# Substitutions in a minibinder against macrophage migration inhibitory factor

The target was macrophage migration inhibitory factor (MIF) from Pseudomonadota.

Target sequence: MAFITIQTNAGISKEVQKEISDGIGKAVSLIPHQSADSILIVFDDNKAMYYQGDEPVALITVRAFGNENYIGYREFCSQINQILHRTLPIASGRIFVEFCDINAFGMGAFYAER

Starting binder: SEEEERNRRIFRALQEALEVMHEYYRSGEISRERFEETKEQFRNMGEELGLSAAAEVILRRLQ

Here is the predicted structure of the unmutated complex.
């Protein structure tokens, strides 16, 4: 299970949300124990953000359970950058990705922890 | 049906998490009691999704 938050000062239409979701869903197979069925994406657009000014910028936070060895993150980071750059008016060098290994999550009555 | 396909996708996500929990159990990172509890939660979710038979097949493989 992975929880992905996409924060940007750009706007993201519903059509673009679907395009990003489909792209990430394909790319997430690079991460152990993840698939298009095991990701939740939050679109948090139109945010107040600054990085060397207020031009378009994005921060993607990937919170994943079961990948404490960081397998596949270099290539997944590259895929996220390509997806966001082709779908949003954001320069490649203004798209940031961070990775958090999470020790626990809940899904309905199912609770998983390390 | 659309509902049945949605339920199968939820079930696959739960199975992936259960397999990670099994790895932690086999490595000694979680207790047998914790893993048995996780298996019971998975069984109950499988019943809720109408996938009890599939859940039991998976649980038999994860000792």
């Amino acid at each position: 299970m992975a929880f992905i938050t996409i924060q940007t000062n750009a706007g993201i239409s519903k059509e673009v949300q679907k395009e990003i979701s489909d792209g990430i869903g394909k790319a997430v197979s690079l991460i152990p124990h993840q698939s298009a069925d095991s990701i939740l994406i939050v679109f948090d657009d139109n945010k107040a953000m600054y990085y060397q000014g207020d031009e378009p910028v994005a921060l993607i936070t990937v919170r994943a359970f079961g990948n404490e060895n960081y397998i596949g993150y270099r290539e997944f980071c590259s895929q996220i950058n390509q997806i966001l750059h082709r779908t949003l008016p954001i320069a490649s060098g203004r798209i940031f990705v961070e990775f958090c290994d999470i020790n626990a999550f809940g899904m309905g009555a199912f609770y998983a922890e390390r | 049906s659309e509902e049945e396909e949605r339920n199968r996708r939820i079930f696959r996500a739960l199975q992936e998490a259960l397999e990670v929990m099994h790895e932690y159990y086999r490595s000694g990172e979680i207790s047998r009691e914790r893993f048995e509890e996780t298996k019971e939660q998975f069984r109950n979710m499988g019943e809720e999704l109408g996938l009890s038979a599939a859940a039991e097949v998976i649980l038999r493989r994860l000792q």

Every structure and outcome here came from prediction, not from laboratory measurement.

## Helix 1 and the MIF loops

The binder mutant Glu16Met + Gln41Asp ranked better than the starting design. Glu16, in helix 1, had hydrogen-bonded to MIF Ser35 and Ser38, whereas Met16 lay against MIF Gln34 and Ser35. In helix 2, Asp41 kept the glutamine's contact with MIF Phe110 and its hydrogen bond to the MIF Tyr111 backbone, and also touched MIF Ala109. Either change could have been responsible. This mutant became the parent, the best design so far and the base for further substitutions.

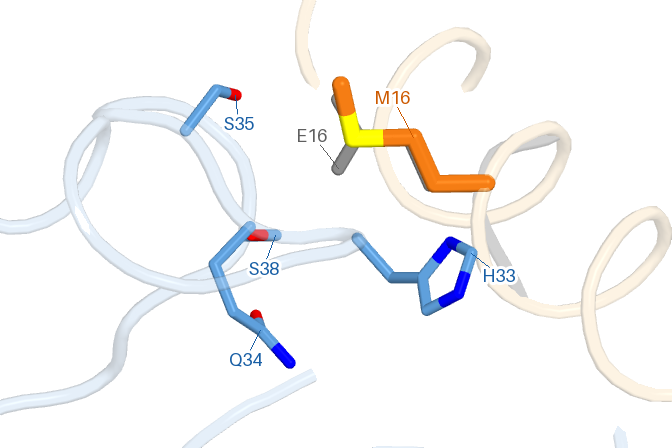
Glu16Met near MIF His33, Gln34, Ser35 and Ser38, with the old side chain gray, the new one orange and target residues blue. In every panel, a dashed line is a polar contact in that particular model; the text follows the consensus of the predictions, so the two can differ.

Met16Glu + Val20Ile + Gly46Ala ranked worse. Glu16 recovered both serine hydrogen bonds, Ile20 added MIF Gly66 to the valine's contacts with MIF His33 and Phe65, and position 46 stayed clear of the target. Binder Ile10 lost touch with MIF Met107. The restored bonds may not have repaid the cost of taking a carboxylate partly out of water.

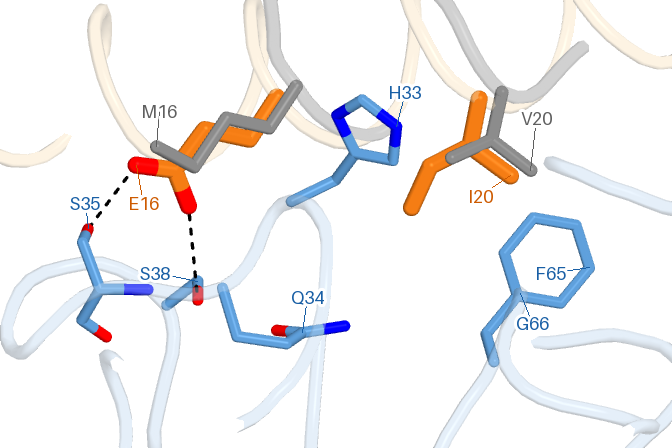
Met16Glu and Val20Ile near MIF His33, Ser35, Ser38 and Phe65.

Ala13Val + Leu51Phe + Ala53Lys was predicted to be harmless, and the parent was kept. Val13 reached beyond MIF Ser38 to Asp37 and Met107, but binder Arg12 lost its salt bridge to MIF Asp37 and binder Met16 left MIF Ser35, so gains and losses may have cancelled. Positions 51 and 53, in helix 3, did not engage the target.

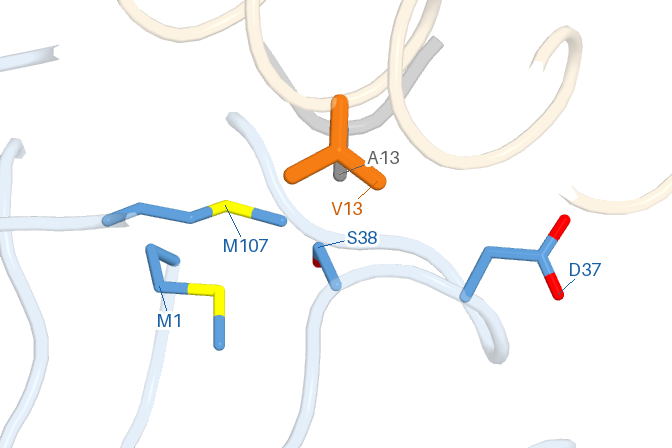
Ala13Val near MIF Asp37, Ser38 and Met107.

With Ala13Asp + Val20Leu + Met21Leu + Tyr24Asp, the modelled interaction became far weaker. Tyr24 had rested against MIF Phe65, Glu68 and Arg114 and hydrogen-bonded to Glu68; Asp24 offered only a salt bridge to Arg114, which binder Glu29 ceased to make. Leu20 lost MIF Phe65, Leu21 lost MIF Glu113, and Asp13 sat beside the like-charged MIF Asp37. The missing ring and the added negative charge were both plausible causes.

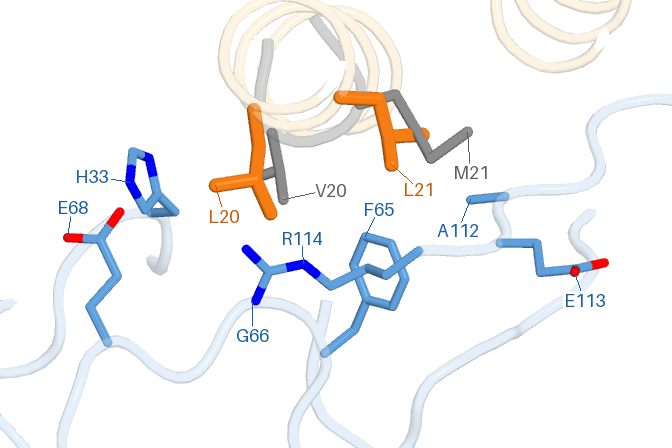
Val20Leu and Met21Leu near MIF His33, Phe65, Ala112 and Arg114.

## Polar contacts along both helices

Arg12His + Arg34Lys + Asn44Gly was predicted to be helpful and became the parent. His12 replaced the salt bridge to MIF Asp37 with a hydrogen bond. Lys34, in helix 2, kept the salt bridge to MIF Glu113 but lost a hydrogen bond to the MIF Arg114 backbone, and position 44 made no lasting contact. These contacts did not explain the gain.

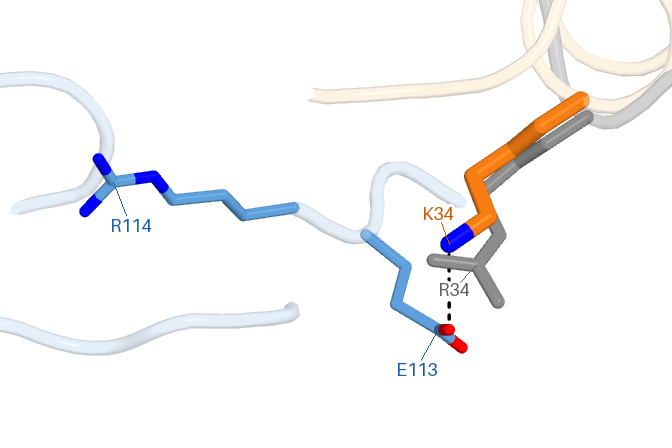
Arg34Lys near MIF Glu113 and Arg114.

Met16Gln + Glu37Arg also ranked better and was carried forward. Gln16 lay against MIF His33 and Gln34, hydrogen-bonding to the His33 backbone and to Ser35. A neutral amide can make such bonds without burying a charge, which may have suited this loop. Binder Lys34 gained a bond to the MIF Arg114 backbone. Arg37 made no direct contact, although its reversed charge could have contributed.

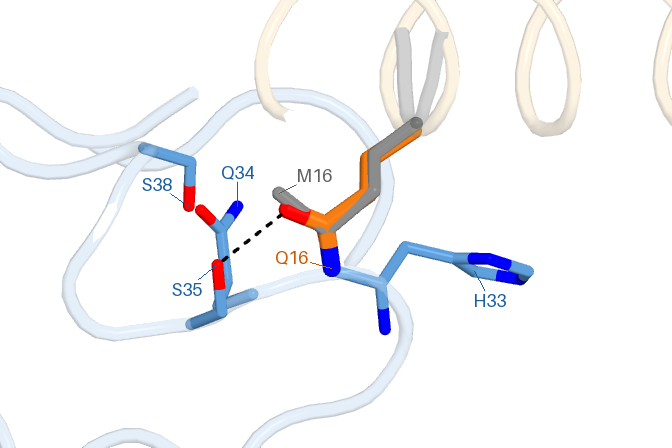
Met16Gln near MIF His33, Gln34 and Ser35.

Glu3Lys + Gln16Met + Asp41Glu weakened the modelled interaction. Met16 still touched the MIF loop but lacked the glutamine's hydrogen bonds. The longer Glu41 kept MIF Phe110 and the Tyr111 backbone bond while losing Ala109. Position 3 lay outside the interface.

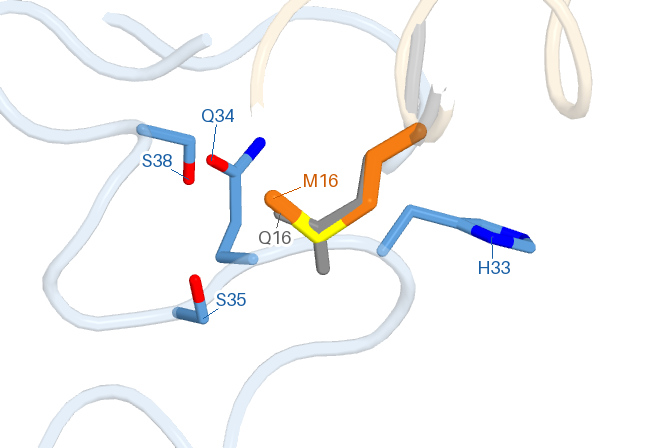
Gln16Met near MIF His33, Gln34 and Ser35.

Gln16Phe + Lys34His + Met45Glu + Glu47Arg ranked far worse. Phe16 touched MIF His33 and Ser35 without hydrogen bonding, and the shorter, largely neutral His34 lost both the MIF Glu113 salt bridge and the Arg114 backbone bond. Glu45, in helix 2, gained a bond to the MIF Ala109 backbone but put a charge where a nonpolar chain had been. Arg47 did not engage MIF. The lost polar bonds probably accounted for part of the decline.

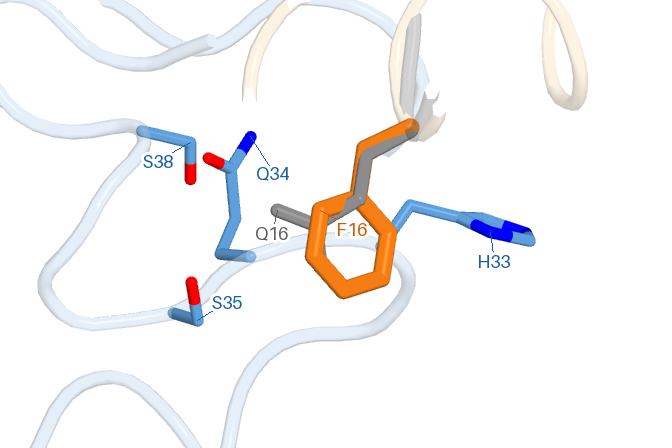
Gln16Phe near MIF His33 and Ser35.

Gln16Met + Asp41Glu was predicted to be harmful. Position 16 again gave up its hydrogen bonds, this time also leaving MIF His33, and Glu41 again missed MIF Ala109. The pair was thus enough to lower the ranking without Glu3Lys.

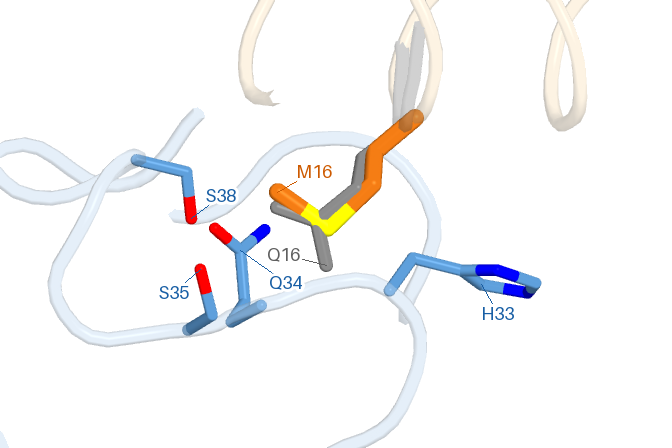
Gln16Met beside MIF His33, Gln34, Ser35 and Ser38.

## The surface around MIF Phe110

For Glu2Gly + Gln16Met + Leu18Trp + Phe35Leu, the modelled interaction grew stronger, making this the new parent. Met16 lay along MIF His33, Gln34 and Ser35. Trp18, like the leucine, only grazed MIF Phe110, and positions 2 and 35 stayed off the target. However, binder Thr38 gained a hydrogen bond to the MIF Tyr111 backbone and binder Met45 reached MIF Phe110, suggesting that helix 2 had settled more closely. Since methionine was acceptable at 16 here, Asp41Glu became the likelier cause of the earlier declines.

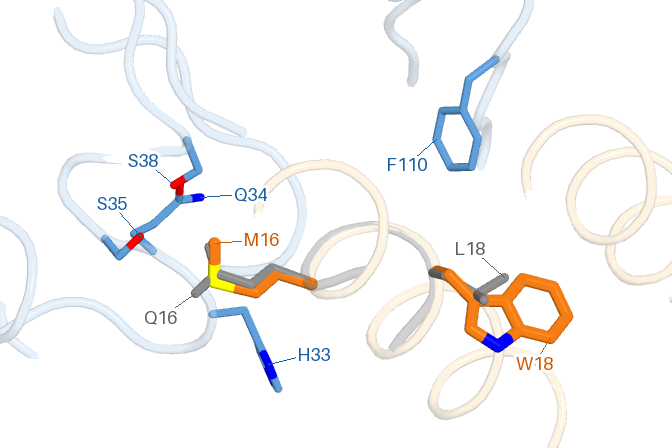
Gln16Met and Leu18Trp near MIF His33, Gln34, Ser35 and Phe110.

Ala13Leu + Ala17Ile + Met21Arg + Glu29Gln ranked far worse. The binder could not be placed reliably, so its new contacts were unknown. In the parent, Ala13 had faced MIF Ser38 and Ala17 the rings of MIF Phe105 and Phe110, where larger side chains may not have fitted. Met21 had covered MIF Ala112 and Glu113, and Glu29, in the loop between helices 1 and 2, had paired with MIF Arg114.

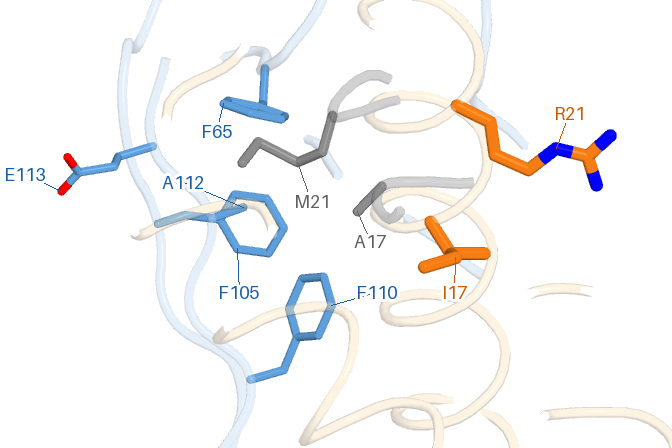
Met21Arg and Ala17Ile, overlaid on the parent's pose, near MIF Phe105, Phe110, Ala112 and Glu113.

Met16Arg + Met45Leu was predicted to be very harmful and left the binding mode uncertain. A long, charged arginine may have been hard to accommodate at the MIF His33 loop, or branched leucine may have failed to follow methionine's path across MIF Ala109 and Phe110.

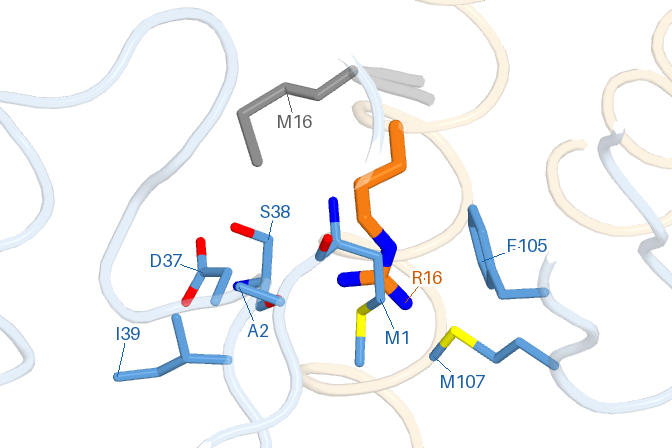
Met16Arg, overlaid on the parent's pose, near MIF Asp37, Ser38, Phe105 and Met107.

Tyr24Arg + Glu29Gln + Asp41Val + Met45Leu greatly weakened the modelled interaction, and no trustworthy complex emerged. It removed the ring that had met MIF Phe65, the acid that had paired with MIF Arg114 and the carboxylate beside the MIF Tyr111 backbone, besides altering Met45. No single loss could be blamed.

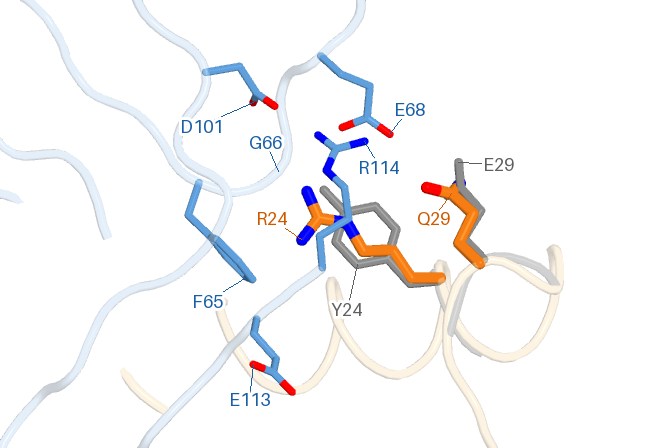
Tyr24Arg and Glu29Gln near MIF Phe65, Glu68 and Arg114.

Asp41Glu + Phe42Leu + Met45Leu ranked far below the parent, again without a dependable placement. All three original side chains had touched MIF Phe110, so the mutant probably disrupted the fit around that ring. Met45Leu recurred in these large declines but was never tested alone.

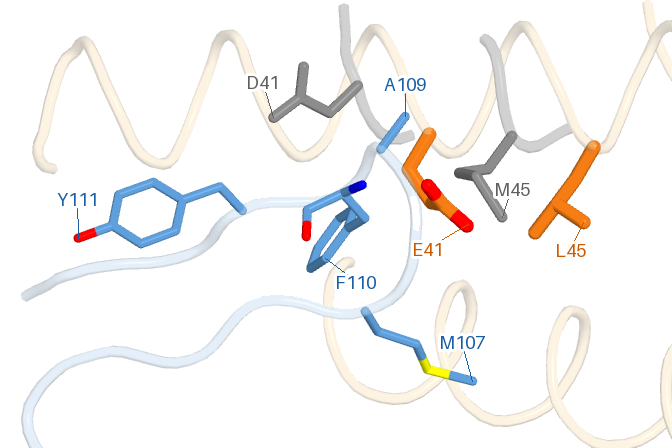
Asp41Glu and Met45Leu, overlaid on the parent's pose, near MIF Ala109, Phe110 and Tyr111.

## The binder loop and the flanking contacts

Met16Glu + Ala17Ser + Trp18Leu + Glu29Lys was predicted to be harmful. Glu16 hydrogen-bonded to MIF Ser35 but left Gln34. Ser17 bonded to the MIF Met1 backbone while staying against MIF Phe105 and Phe110, and Leu18 only brushed Phe110. Lys29 traded the salt bridge with MIF Arg114 for one with MIF Glu68, relieving a like-charge encounter. The new bonds may not have offset placing polar groups at 16 and 17.

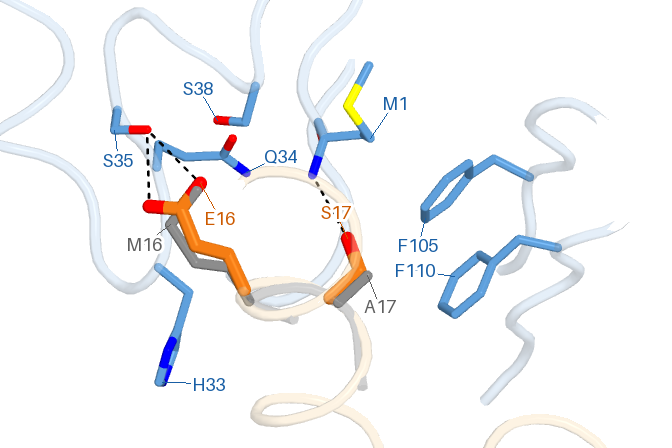
Met16Glu and Ala17Ser near MIF Met1, Ser35, Phe105 and Phe110.

Glu29Asp + Met45Ile ranked worse. Asp29 kept the MIF Arg114 salt bridge and avoided MIF Glu68, but Ile45 made only glancing contact with MIF Ala109 and Phe110. The shorter reach of isoleucine was the likelier explanation.

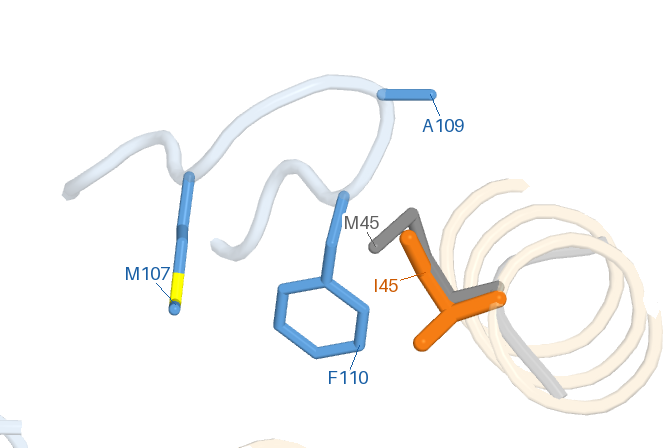
Met45Ile near MIF Met107, Ala109 and Phe110.

With His12Arg + Lys34Arg + Thr38Val, the modelled interaction was far weaker and the binder's position doubtful. Both arginines had been compatible with earlier designs, which cast suspicion on Val38. Valine resembles threonine in shape but lacks the hydroxyl that probably bonded to the MIF Tyr111 backbone.

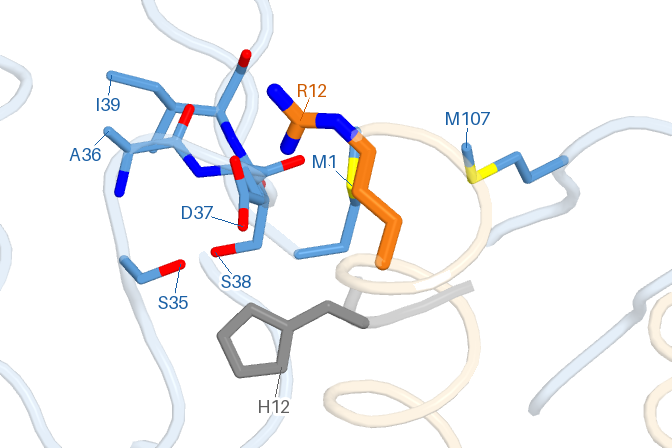
His12Arg, overlaid on the parent's pose, near MIF Ser35, Asp37 and Ser38.

## What MIF wants from a binder

The best design carried Glu2Gly + Arg12His + Glu16Met + Leu18Trp + Arg34Lys + Phe35Leu + Glu37Arg + Gln41Asp + Asn44Gly. It ranked far better than the start, with a confidently predicted interface.

Final binder: SGEEERNRRIFHALQMAWEVMHEYYRSGEISREKLERTKEDFRGMGEELGLSAAAEVILRRLQ

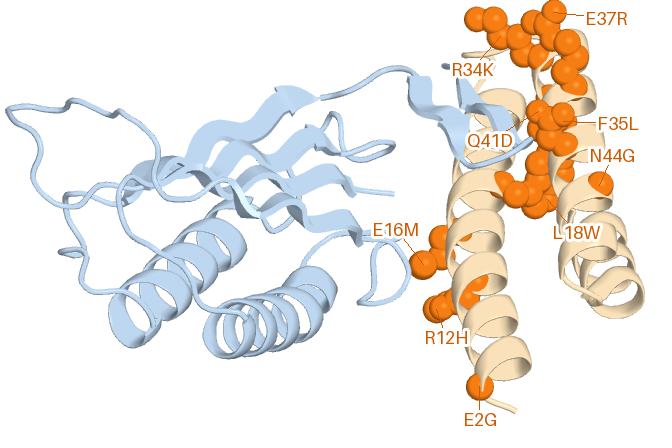
The final complex, with MIF pale blue, the binder pale orange and side chains differing from the start as orange spheres.

The predictions favored a largely nonpolar surface around MIF Phe110, supplied by binder Leu14, a small Ala17, aromatic Phe42 and unbranched Met45. Beside it, binder Thr38 and the short Asp41 hydrogen-bonded to the MIF Tyr111 backbone. Further along helix 1, Val20, Met21 and the ring of Tyr24 covered MIF Phe65 and the target's C-terminal residues.

At the edges, the favored designs had neutral methionine or glutamine at binder position 16 against the MIF His33 loop, histidine at 12 for MIF Asp37, an acid at 29 for MIF Arg114 and lysine at 34 for MIF Glu113.

The predictions argued against a charge or an aromatic ring at binder position 16, bulk at 17, glutamate at 41, branching or charge at 45, and loss of the Tyr24 ring or Thr38 hydroxyl. Because substitutions always came in groups, each of these preferences remained an inference.